Mutating an antibody Fv against a Treponema PIN domain-containing protein

The target is a PIN domain-containing protein from Treponema: MNGNILDTNIIIHILKGDSIVAGEAKKAGLIYIPVIVLGELMFGAEKSNLKQSNKEKYLRFCLSYPLLDVTRDVAQKYGKLKNILQTNGDILPENDIWISAIAITNEMTIITKDKHFERIPDLRIIKL

The starting Fv, numbered sequentially along each chain, is: VH: EVQLVESGGGLVQPGGSLRLSCAASGFKISDYPMDWVRQAPGKGLEWVADVVGLNSLIIYNQRFKGRFTLSVDRSKNTLYLQMNSLRAEDTAVYYCARFMYIFLEEDYWGQGTLVTVSS VL: DIQMTQSPSSLSASVGDRVTITCKASQDIGGLLAWYQQKPGKAPKLLIYSASILQTGVPSRFSGSGSGTDFTLTISSLQPEDFATYYCQQFYEPPFTFGQGTKVEIK

Co-folded model of the target and the binder:
Amino acid sequence: MNGNILDTNIIIHILKGDSIVAGEAKKAGLIYIPVIVLGELMFGAEKSNLKQSNKEKYLRFCLSYPLLDVTRDVAQKYGKLKNILQTNGDILPENDIWISAIAITNEMTIITKDKHFERIPDLRIIKL
Amino acid sequence: EVQLVESGGGLVQPGGSLRLSCAASGFKISDYPMDWVRQAPGKGLEWVADVVGLNSLIIYNQRFKGRFTLSVDRSKNTLYLQMNSLRAEDTAVYYCARFMYIFLEEDYWGQGTLVTVSS
Amino acid sequence: DIQMTQSPSSLSASVGDRVTITCKASQDIGGLLAWYQQKPGKAPKLLIYSASILQTGVPSRFSGSGSGTDFTLTISSLQPEDFATYYCQQFYEPPFTFGQGTKVEIK
């Protein structure tokens, strides 16, 4: 399976015109957007001085690609993953655990700049 | 093969209305951003509006002050532009287009349909 | 709205010349810029996206550069089929505005 998930910071870099990040994402193959990532972008837009403009920009980008939902299978993976991380004493943001659960359930690679994802077992990562 | 065919242009008086159609073949229009772009005679290109996700998100150039309405009919695989309260400055060739700006390597344009707004 | 200003508005050149067209954005748009070619009576055709990435099937004599506010389209050795009008367009935020165009004519 050659699907790739963009995390929130990667999308922000792409939308600011970072050609290196955009080129690496394009080389990786098919792009998918987790619904959790869309949520983080919507929160970022709500905090900004240009709320409507940023919402439109982020929605237009995200709706151009398949959205990956939180399903029953994703929720089961999340529970298992969170228990493993807690047992190992690894502290990660909740949204990163959900995004990772979506990625693992769908057998996809996460494209990210965030080293937090390296602590998650069985997760495929392209770190930029 | 991907094709986009515009229709519905013609002569209309100021204050009138027209509905432009863009019939698509070779792909499902619900799967791609779809745009209207216009060009006044002898002038440059002007972005009008787009839709993403089968009417999930429609964004308009605010210059048209709500006079234009964009919609998609999935069953006919057709994009529409409803133009109301037309003015002389709306005289242009209207193109429909499929393009994604960041990762899509190909753009597709129709050949355009001429709208003339004149007494 | 983001204003896109092209320079020059027109130019005359001979086959084989190097042609440079510039596009300036009224604010930082990163690299979110495309270049189009339009011949009379035809729809525009994408040449360059993301400021510098050549569209499939476009000859290698075309290149794009720039980031932020200043962008350049270069034709390294002008060919007879390159006489056309060229437009830039920003994709940073709606409305996705075009430059006013640059007409390249035979000298």
């Amino acid at each position: 399976m050659n699907g790739n998930i963009l995390d929130t910071n990667i999308i922000i870099h792409i939308l600011k015109g970072d050609s290196i990040v955009a080129g690496e994402a394009k080389k990786a193959g098919l792009i998918y957007i987790p619904v959790i990532v869309l949520g983080e972008l919507m929160f970022g837009a709500e905090k900004s001085n240009l709320k409507q403009s940023n919402k439109e920009k982020y929605l237009r980008f995200c709706l151009s690609y398949p959205l990956l939902d939180v399903t029953r299978d994703v929720a089961q993976k999340y529970g298992k993953l969170k228990n493993i991380l807690q047992t190992n004493g690894d502290i990660l943001p909740e949204n990163d655990i959900w995004i990772s659960a979506i990625a693992i359930t769908n057998e996809m690679t996460i494209i990210t700049k965030d080293k937090h994802f390296e602590r998650i077992p069985d997760l495929r990562i392209i770190k930029l | 093969e991907v094709q986009l065919v515009e229709s519905g242009g013609g002569l209309v008086q100021p204050g009138g209305s027209l509905r432009l159609s863009c019939a698509a073949s070779g792909f499902k229009i619900s799967d791609y951003p779809m745009d209207w772009v216009r060009q006044a005679p002898g002038k440059g290109l002007e972005w009008v509006a787009d839709v993403v996700g089968l009417n999930s998100l429609i964004i308009y150039n605010q210059r048209f002050k709500g006079r234009f309405t964009l919609s998609v009919d999935r069953s006919k695989n057709t994009l529409y532009l409803q133009m109301n309260s037309l003015r002389a400055e709306d005289t242009a060739v209207y193109y429909c287009a499929r393009f994604m700006y960041i990762f899509l390597e190909e753009d597709y344009w129709g050949q355009g349909t001429l709208v003339t707004v004149s007494s | 709205d983001i204003q896109m200003t092209q320079s020059p508005s027109s130019l005359s050149a001979s086959v084989g010349d190097r042609v440079t067209i510039t596009c300036k954005a009224s604010q930082d748009i990163g690299g979110l810029l495309a270049w189009y070619q339009q011949k009379p009576g035809k729809a525009p055709k994408l040449l360059i996206y993301s400021a510098s990435i050549l569209q499939t099937g476009v000859p290698s004599r075309f290149s794009g550069s720039g980031s932020g506010t200043d962008f350049t389209l270069t034709i390294s050795s002008l060919q007879p089929e390159d006489f056309a009008t060229y437009y830039c367009q920003q994709f940073y935020e709606p409305p996705f505005t075009f430059g006013q165009g640059t007409k390249v004519e035979i000298k």

Every structure and every change in binding described here comes from prediction, not measurement.

The first variant combines VH Ile59 to Leu, VH Phe103 to Gln and VL Tyr49 to Arg. Ile59 rests against target Arg60, Tyr49 hydrogen-bonds to target Lys26, and Phe103 sits among target Ile14, Ala22, Ala25, Lys26, Phe61 and Tyr65. Relative to the starting design, our incumbent, these mutations greatly weaken the predicted association. No reliable bound structure emerges. A polar amide plausibly suits that largely hydrophobic patch poorly, though any of the mutations could contribute.

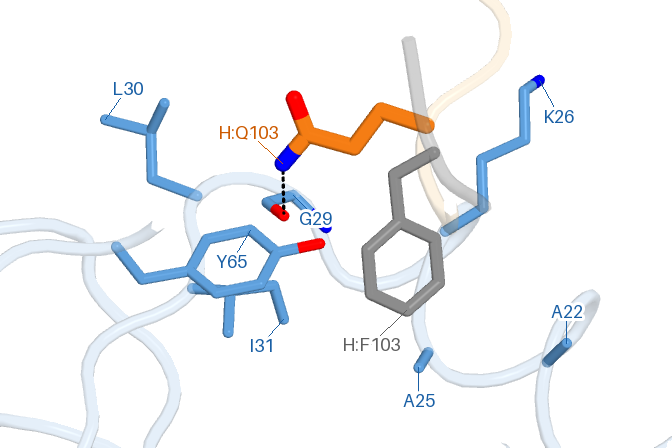
VH Phe103 to Gln, with the old side chain gray, the new one orange, and target residues including Ala22, Lys26 and Tyr65 blue. These views use one predicted model apiece and draw its polar contacts as dashes; the text follows the consensus of the predictions, so the two can differ.

Next come VH Leu57 to Lys, Met100 to Asp and Phe103 to Ile. Leu57 touches target Leu59 and Arg60, Met100 has no stable partner, and Phe103 occupies the hydrophobic patch. Edited this way, the Fv is expected to bind far less strongly. It cannot be placed with confidence, but repulsion between the new lysine and target Arg60 is one possible cause.

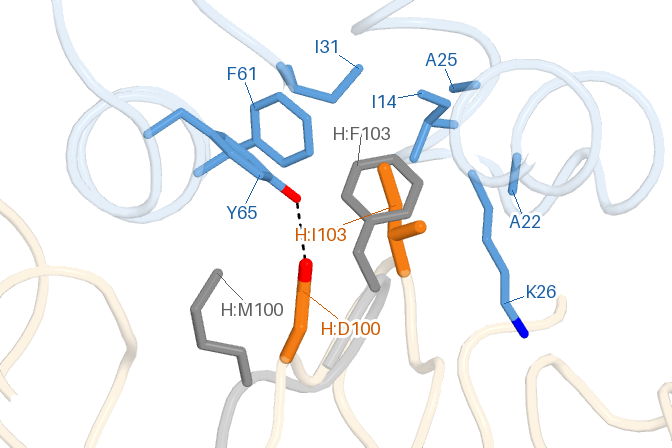
VH Phe103 to Ile and Met100 to Asp, with target Ile14, Phe61 and Tyr65.

VH Tyr101 to Arg and VL Phe96 to Lys replace two rings that lie against target Arg60, the tyrosine also hydrogen-bonding to it. With these mutations, predicted binding weakens sharply. The bound arrangement is uncertain, but crowding an arginine with positive charges in place of aromatic rings is likely to be costly.

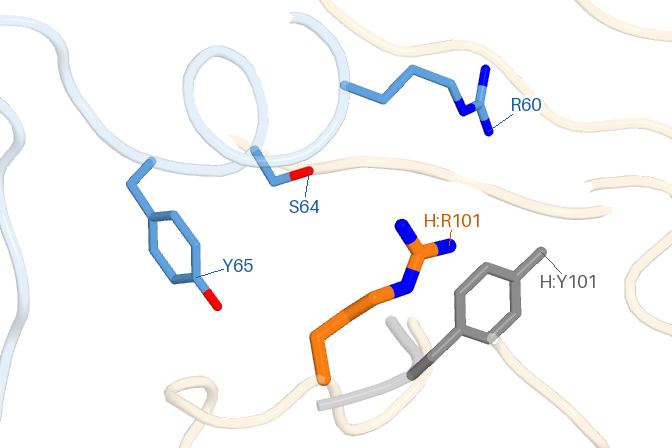
VH Tyr101 to Arg, with target Arg60, Ser64 and Tyr65.

VH Phe103 to Leu revisits the hydrophobic patch, while VL Leu32 to Val shortens a residue touching target Leu15 and Gly17. Afterward, the modelled Fv holds on about as tightly as the incumbent, which stays. Leu103 keeps the ring's partners except target Lys26, which also loses its salt bridge to VH Glu105, and Val32 only grazes the target. An aromatic ring therefore seems dispensable at VH 103.

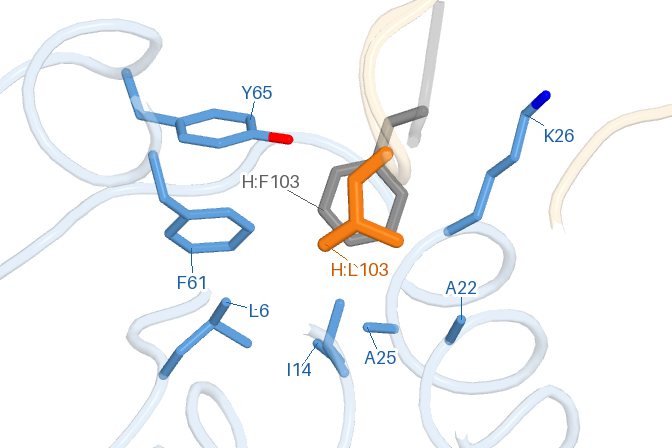
VH Phe103 to Leu, with target Ile14, Ala22, Phe61 and Tyr65.

Now consider VH Asp35 to His with VL Phe96 to Tyr. Asp35 makes no consistent contact, whereas Phe96 leans on target Arg60. The pair has a roughly neutral influence on computed binding and is not kept. Tyr96 preserves the packing and adds a hydrogen bond to that arginine, while the VH Glu105 salt bridge disappears. Gains and losses may cancel.

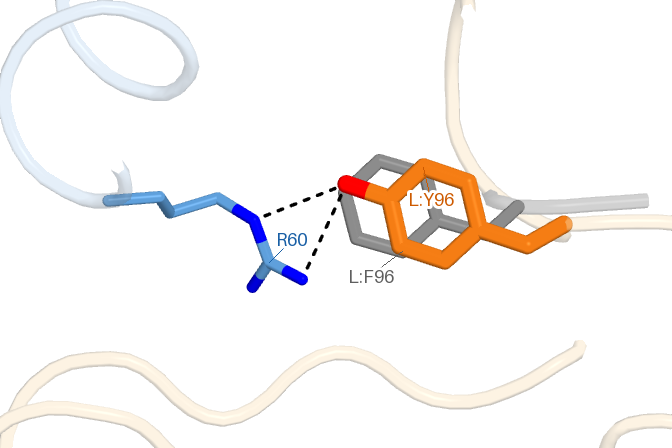
VL Phe96 to Tyr, with target Arg60.

VH Ile102 to Leu and VL Phe96 to Leu come together. Ile102 contacts target Ile14 and Phe61, and Phe96 contacts target Arg60. Relative to the incumbent, the predicted association weakens, and there is no dependable structure to inspect. Since tyrosine is tolerated at VL 96, loss of the ring is a reasonable suspect, although this variant does not isolate it.

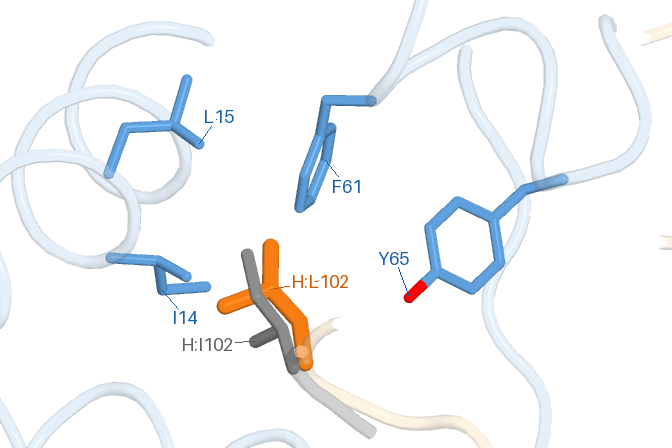
VH Ile102 to Leu, with target Ile14, Leu15, Phe61 and Tyr65.

Another variant carries VH Met100 to Leu, VH Glu105 to Asp and VL Ile29 to Gln. Glu105 lies against target Lys26 in a salt bridge, Ile29 brushes target Lys16, and Met100 has no regular partner. So edited, the Fv is expected to bind about as strongly, and the incumbent stands. Asp105 keeps the bridge, VH Asp35 gains one to target Arg60, and neither Leu100 nor Gln29 engages the target. Conserving the charge and altering peripheral residues probably disturbs little.

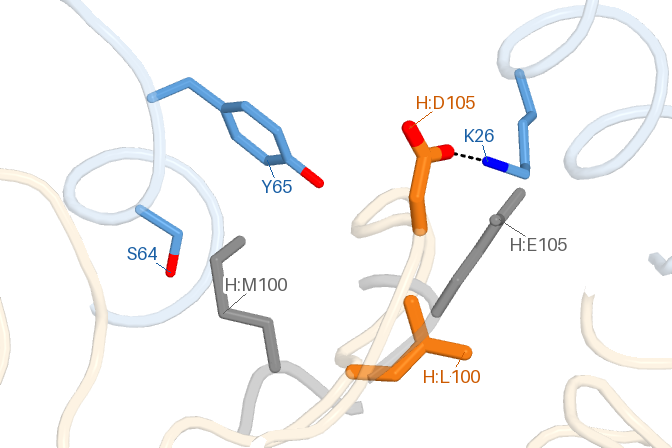
VH Glu105 to Asp and Met100 to Leu, with target Lys26, Ser64 and Tyr65.

VH Asp50 to Glu lengthens the salt-bridge partner of target Arg60, and VL Gly30 to Ser alters a residue skimming target Lys16 and Gly17. With both, predicted binding holds steady, and neither is adopted. Glu50 retains the bridge, suggesting that charge matters more than length here. Ser30 hydrogen-bonds to the backbone of target Lys16, perhaps offsetting VH contacts lost at target Ala25 and Lys26.

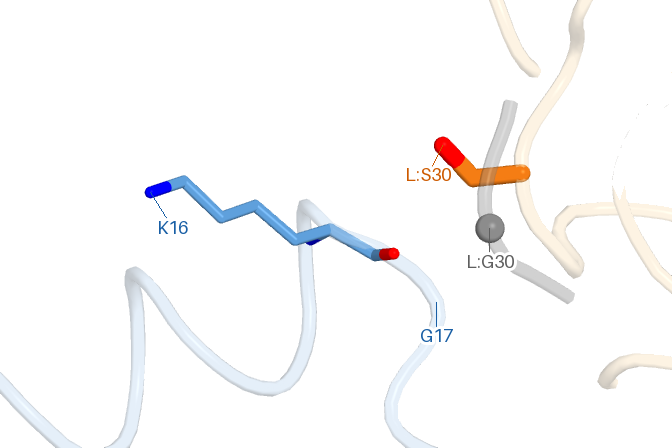
VL Gly30 to Ser, with target Lys16 and Gly17.

VH Pro33 to Ile, made alone, replaces a residue in faint contact with target Arg60 and Ser64. After this mutation, the Fv is predicted to hold on more loosely than the incumbent. No trustworthy contacts are available to explain why. In this sequence context, the surrounding loops may accommodate proline more readily than a branched side chain.

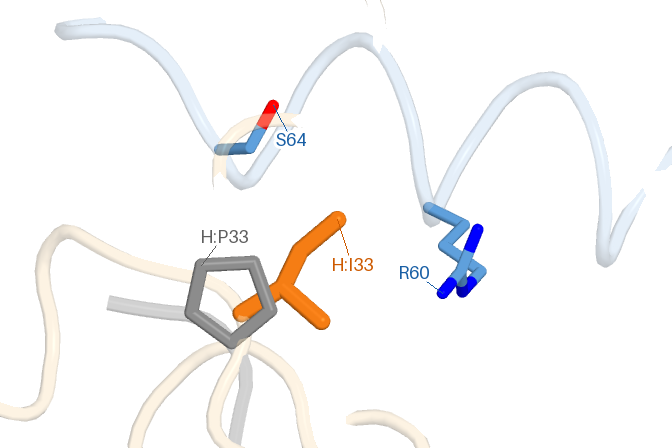
VH Pro33 to Ile, with target Arg60 and Ser64.

Take next VH Asp50 to Thr, VL Gly31 to Lys and VL Pro94 to Ala. Asp50 pairs with target Arg60, Gly31 shares a backbone hydrogen bond with target Gly17, and Pro94 makes no lasting contact. The combination strongly disfavors computed binding and yields no convincing complex. Threonine cannot form the salt bridge, and lysine may obstruct the close backbone approach that glycine allows, but their effects cannot be separated.

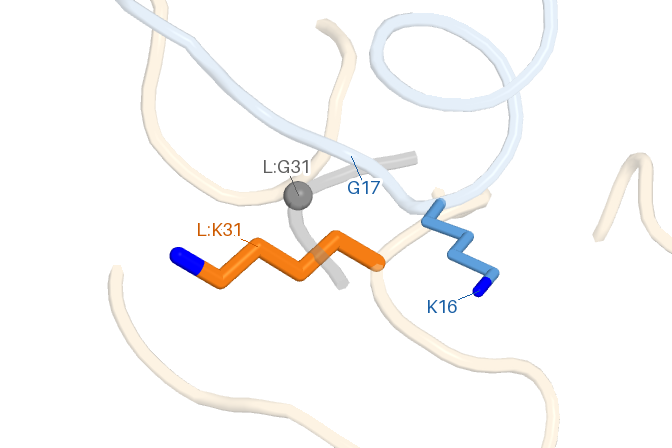
VL Gly31 to Lys, with target Lys16 and Gly17.

In VL, Gly30 to Ala accompanies Leu32 to Ile. Gly30 lightly touches target Lys16 and Gly17, while Leu32 rests on target Leu15 and Gly17. The predicted association is essentially unaltered, so the incumbent remains. Ala30 now meets target Lys16, and Ile32 keeps only target Leu15. Among other shifts, the VH Glu105 salt bridge is lost. These two VL positions appear tolerant of conservative changes.

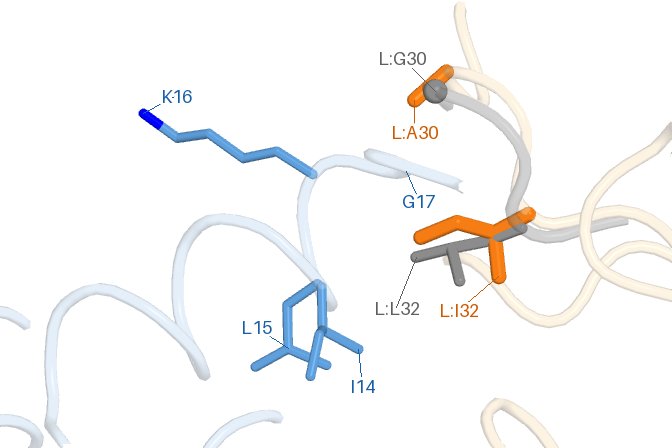
VL Leu32 to Ile and Gly30 to Ala, with target Ile14, Leu15, Lys16 and Gly17.

VL Pro94 to Phe puts an aromatic ring where proline has no stable target contact. With this single edit, the Fv is expected to bind more strongly, and the variant becomes the incumbent. Phe94 settles against target Arg60, probably helping because an aromatic face suits the flat, cationic end of arginine. Removing proline may also let the loop adjust: VL Tyr92 gains a backbone hydrogen bond with target Lys57. Elsewhere, VH Pro33 closes on target Ser64 and VL Tyr49 on target Lys26.

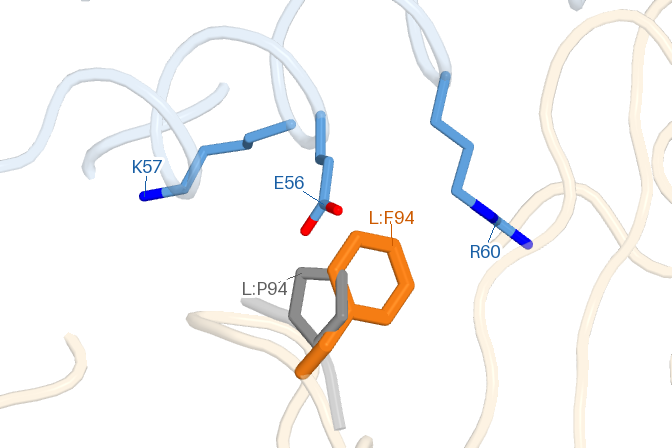
VL Pro94 to Phe, with target Glu56, Lys57 and Arg60.

On that background come VH Leu104 to Gln and VL Glu93 to Asp. Leu104 has a backbone hydrogen bond with target Lys26, while Glu93, originally bonded to target Ser53, now lacks a regular partner. With this pair, predicted binding improves, and both are carried forward. Gln104 only grazes target Lys26, and Asp93 only brushes target Ser53 and Lys57, so the contacts do not explain the gain.

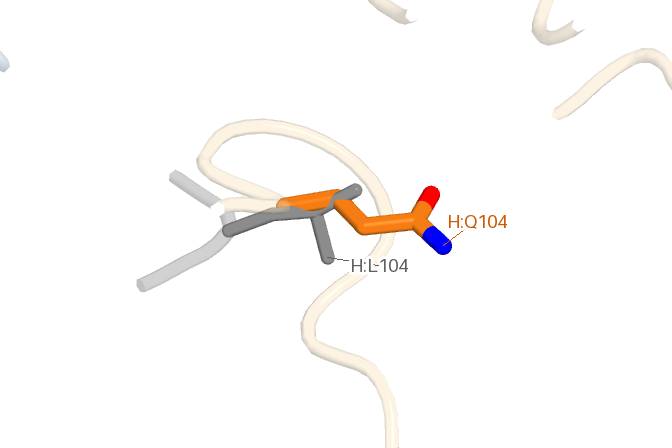
VH Leu104 to Gln, with no target residue near enough to draw.

VH Glu105 to Ala removes a carboxylate that by now scarcely reaches target Lys26. After the mutation, the modelled Fv holds on more loosely than the incumbent, so glutamate stays. Ala105 has no consistent contact. VH Ile102 loses target Ile14 and VH Phe103 loses target Ala25 and Phe61, although VH Phe99 and Tyr101 gain contacts around target Arg60. Because earlier variants lose the salt bridge at no evident cost, the acid may matter more for positioning this loop.

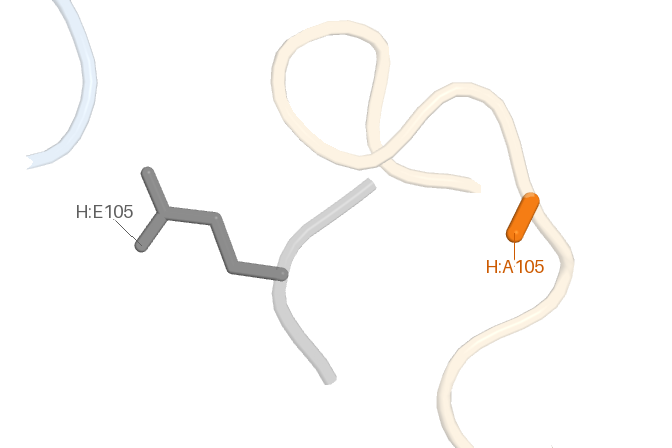
VH Glu105 to Ala, with the old binder laid onto the new pose and no target residue near enough to draw.

VH Pro33 to Ile and VH Ile102 to Leu return, joined by VL Tyr92 to Phe. Pro33 now presses on target Arg60 and Ser64, and Ile102 on target Ile14 and Phe61. Tyr92 touches target Lys16 and has its backbone hydrogen bond with target Lys57. Together the mutations favor predicted binding, and all are kept. Ile33 retains target Ser64, Phe92 just skims target Lys57, and Leu102 contacts target Ile14 and Ala22 while making a backbone hydrogen bond with target Tyr65. VH Tyr101 moves from target Arg60 to Phe61 and Tyr65, VH Gln104 hydrogen-bonds to that same Tyr65, and VH Phe103 leaves target Ala25 and Lys26. This apparent reseating of CDR-H3 may explain the gain. Both VH mutations appeared in earlier losing variants, so context seems to matter, and no single mutation can take the credit.

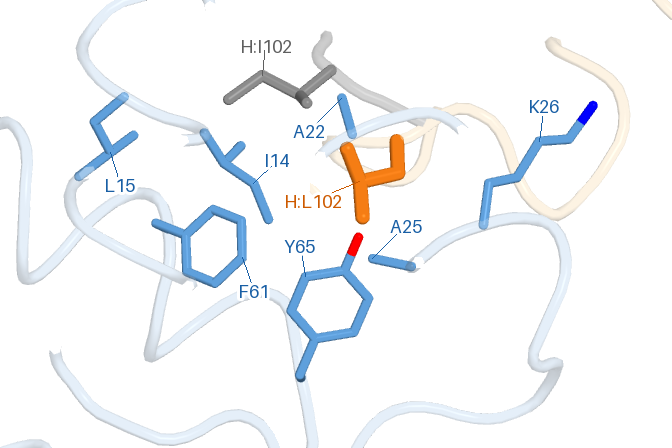
VH Ile102 to Leu, with target Ile14, Ala22, Phe61 and Tyr65.

This variant is the overall best, predicted to bind far better than the start, with moderate confidence in its interface. It carries VH Ile33, Leu102 and Gln104 with VL Phe92, Asp93 and Phe94: VH: EVQLVESGGGLVQPGGSLRLSCAASGFKISDYIMDWVRQAPGKGLEWVADVVGLNSLIIYNQRFKGRFTLSVDRSKNTLYLQMNSLRAEDTAVYYCARFMYLFQEEDYWGQGTLVTVSS VL: DIQMTQSPSSLSASVGDRVTITCKASQDIGGLLAWYQQKPGKAPKLLIYSASILQTGVPSRFSGSGSGTDFTLTISSLQPEDFATYYCQQFFDFPFTFGQGTKVEIK

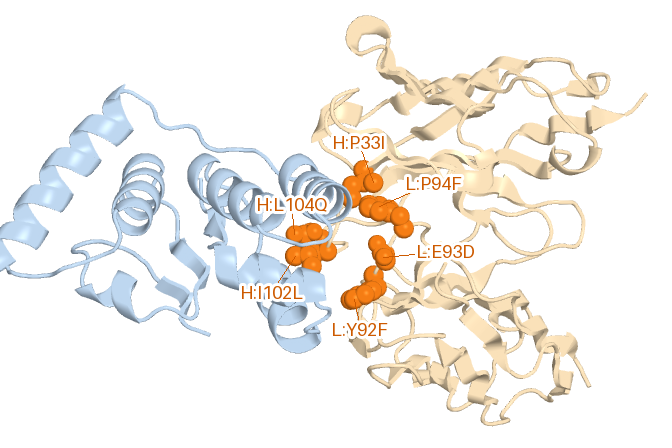
The final complex, with the target pale blue, the Fv pale orange and side chains that differ from the start as orange spheres.

The predictions favor, above all, a binder that encloses target Arg60. That means an acid at VH 50, aliphatic side chains at VH 52, 57 and 59, and aromatic rings at VL 94 and 96. Phenylalanine at VL 94 is the only gain traced to a single mutation.

They also favor hydrophobic residues at VH 101 and 102 over target Ile14, Leu15, Ala22, Phe61 and Tyr65, with VH Gln104 hydrogen-bonding to that tyrosine. At the edges of the best design, VL Gly31 pairs its backbone with target Gly17, VL Tyr49 lies against target Lys26, and VL Asp93 forms a salt bridge with target Lys57.

The changes to avoid, mostly inferred from combined mutations, are positive charges near target Arg60, loss of the acid at VH 50 or 105, loss of the ring at VL 96, and bulk at VL 31. At VH 103, leucine is tolerated, whereas glutamine and isoleucine appear only in variants predicted to bind far more weakly.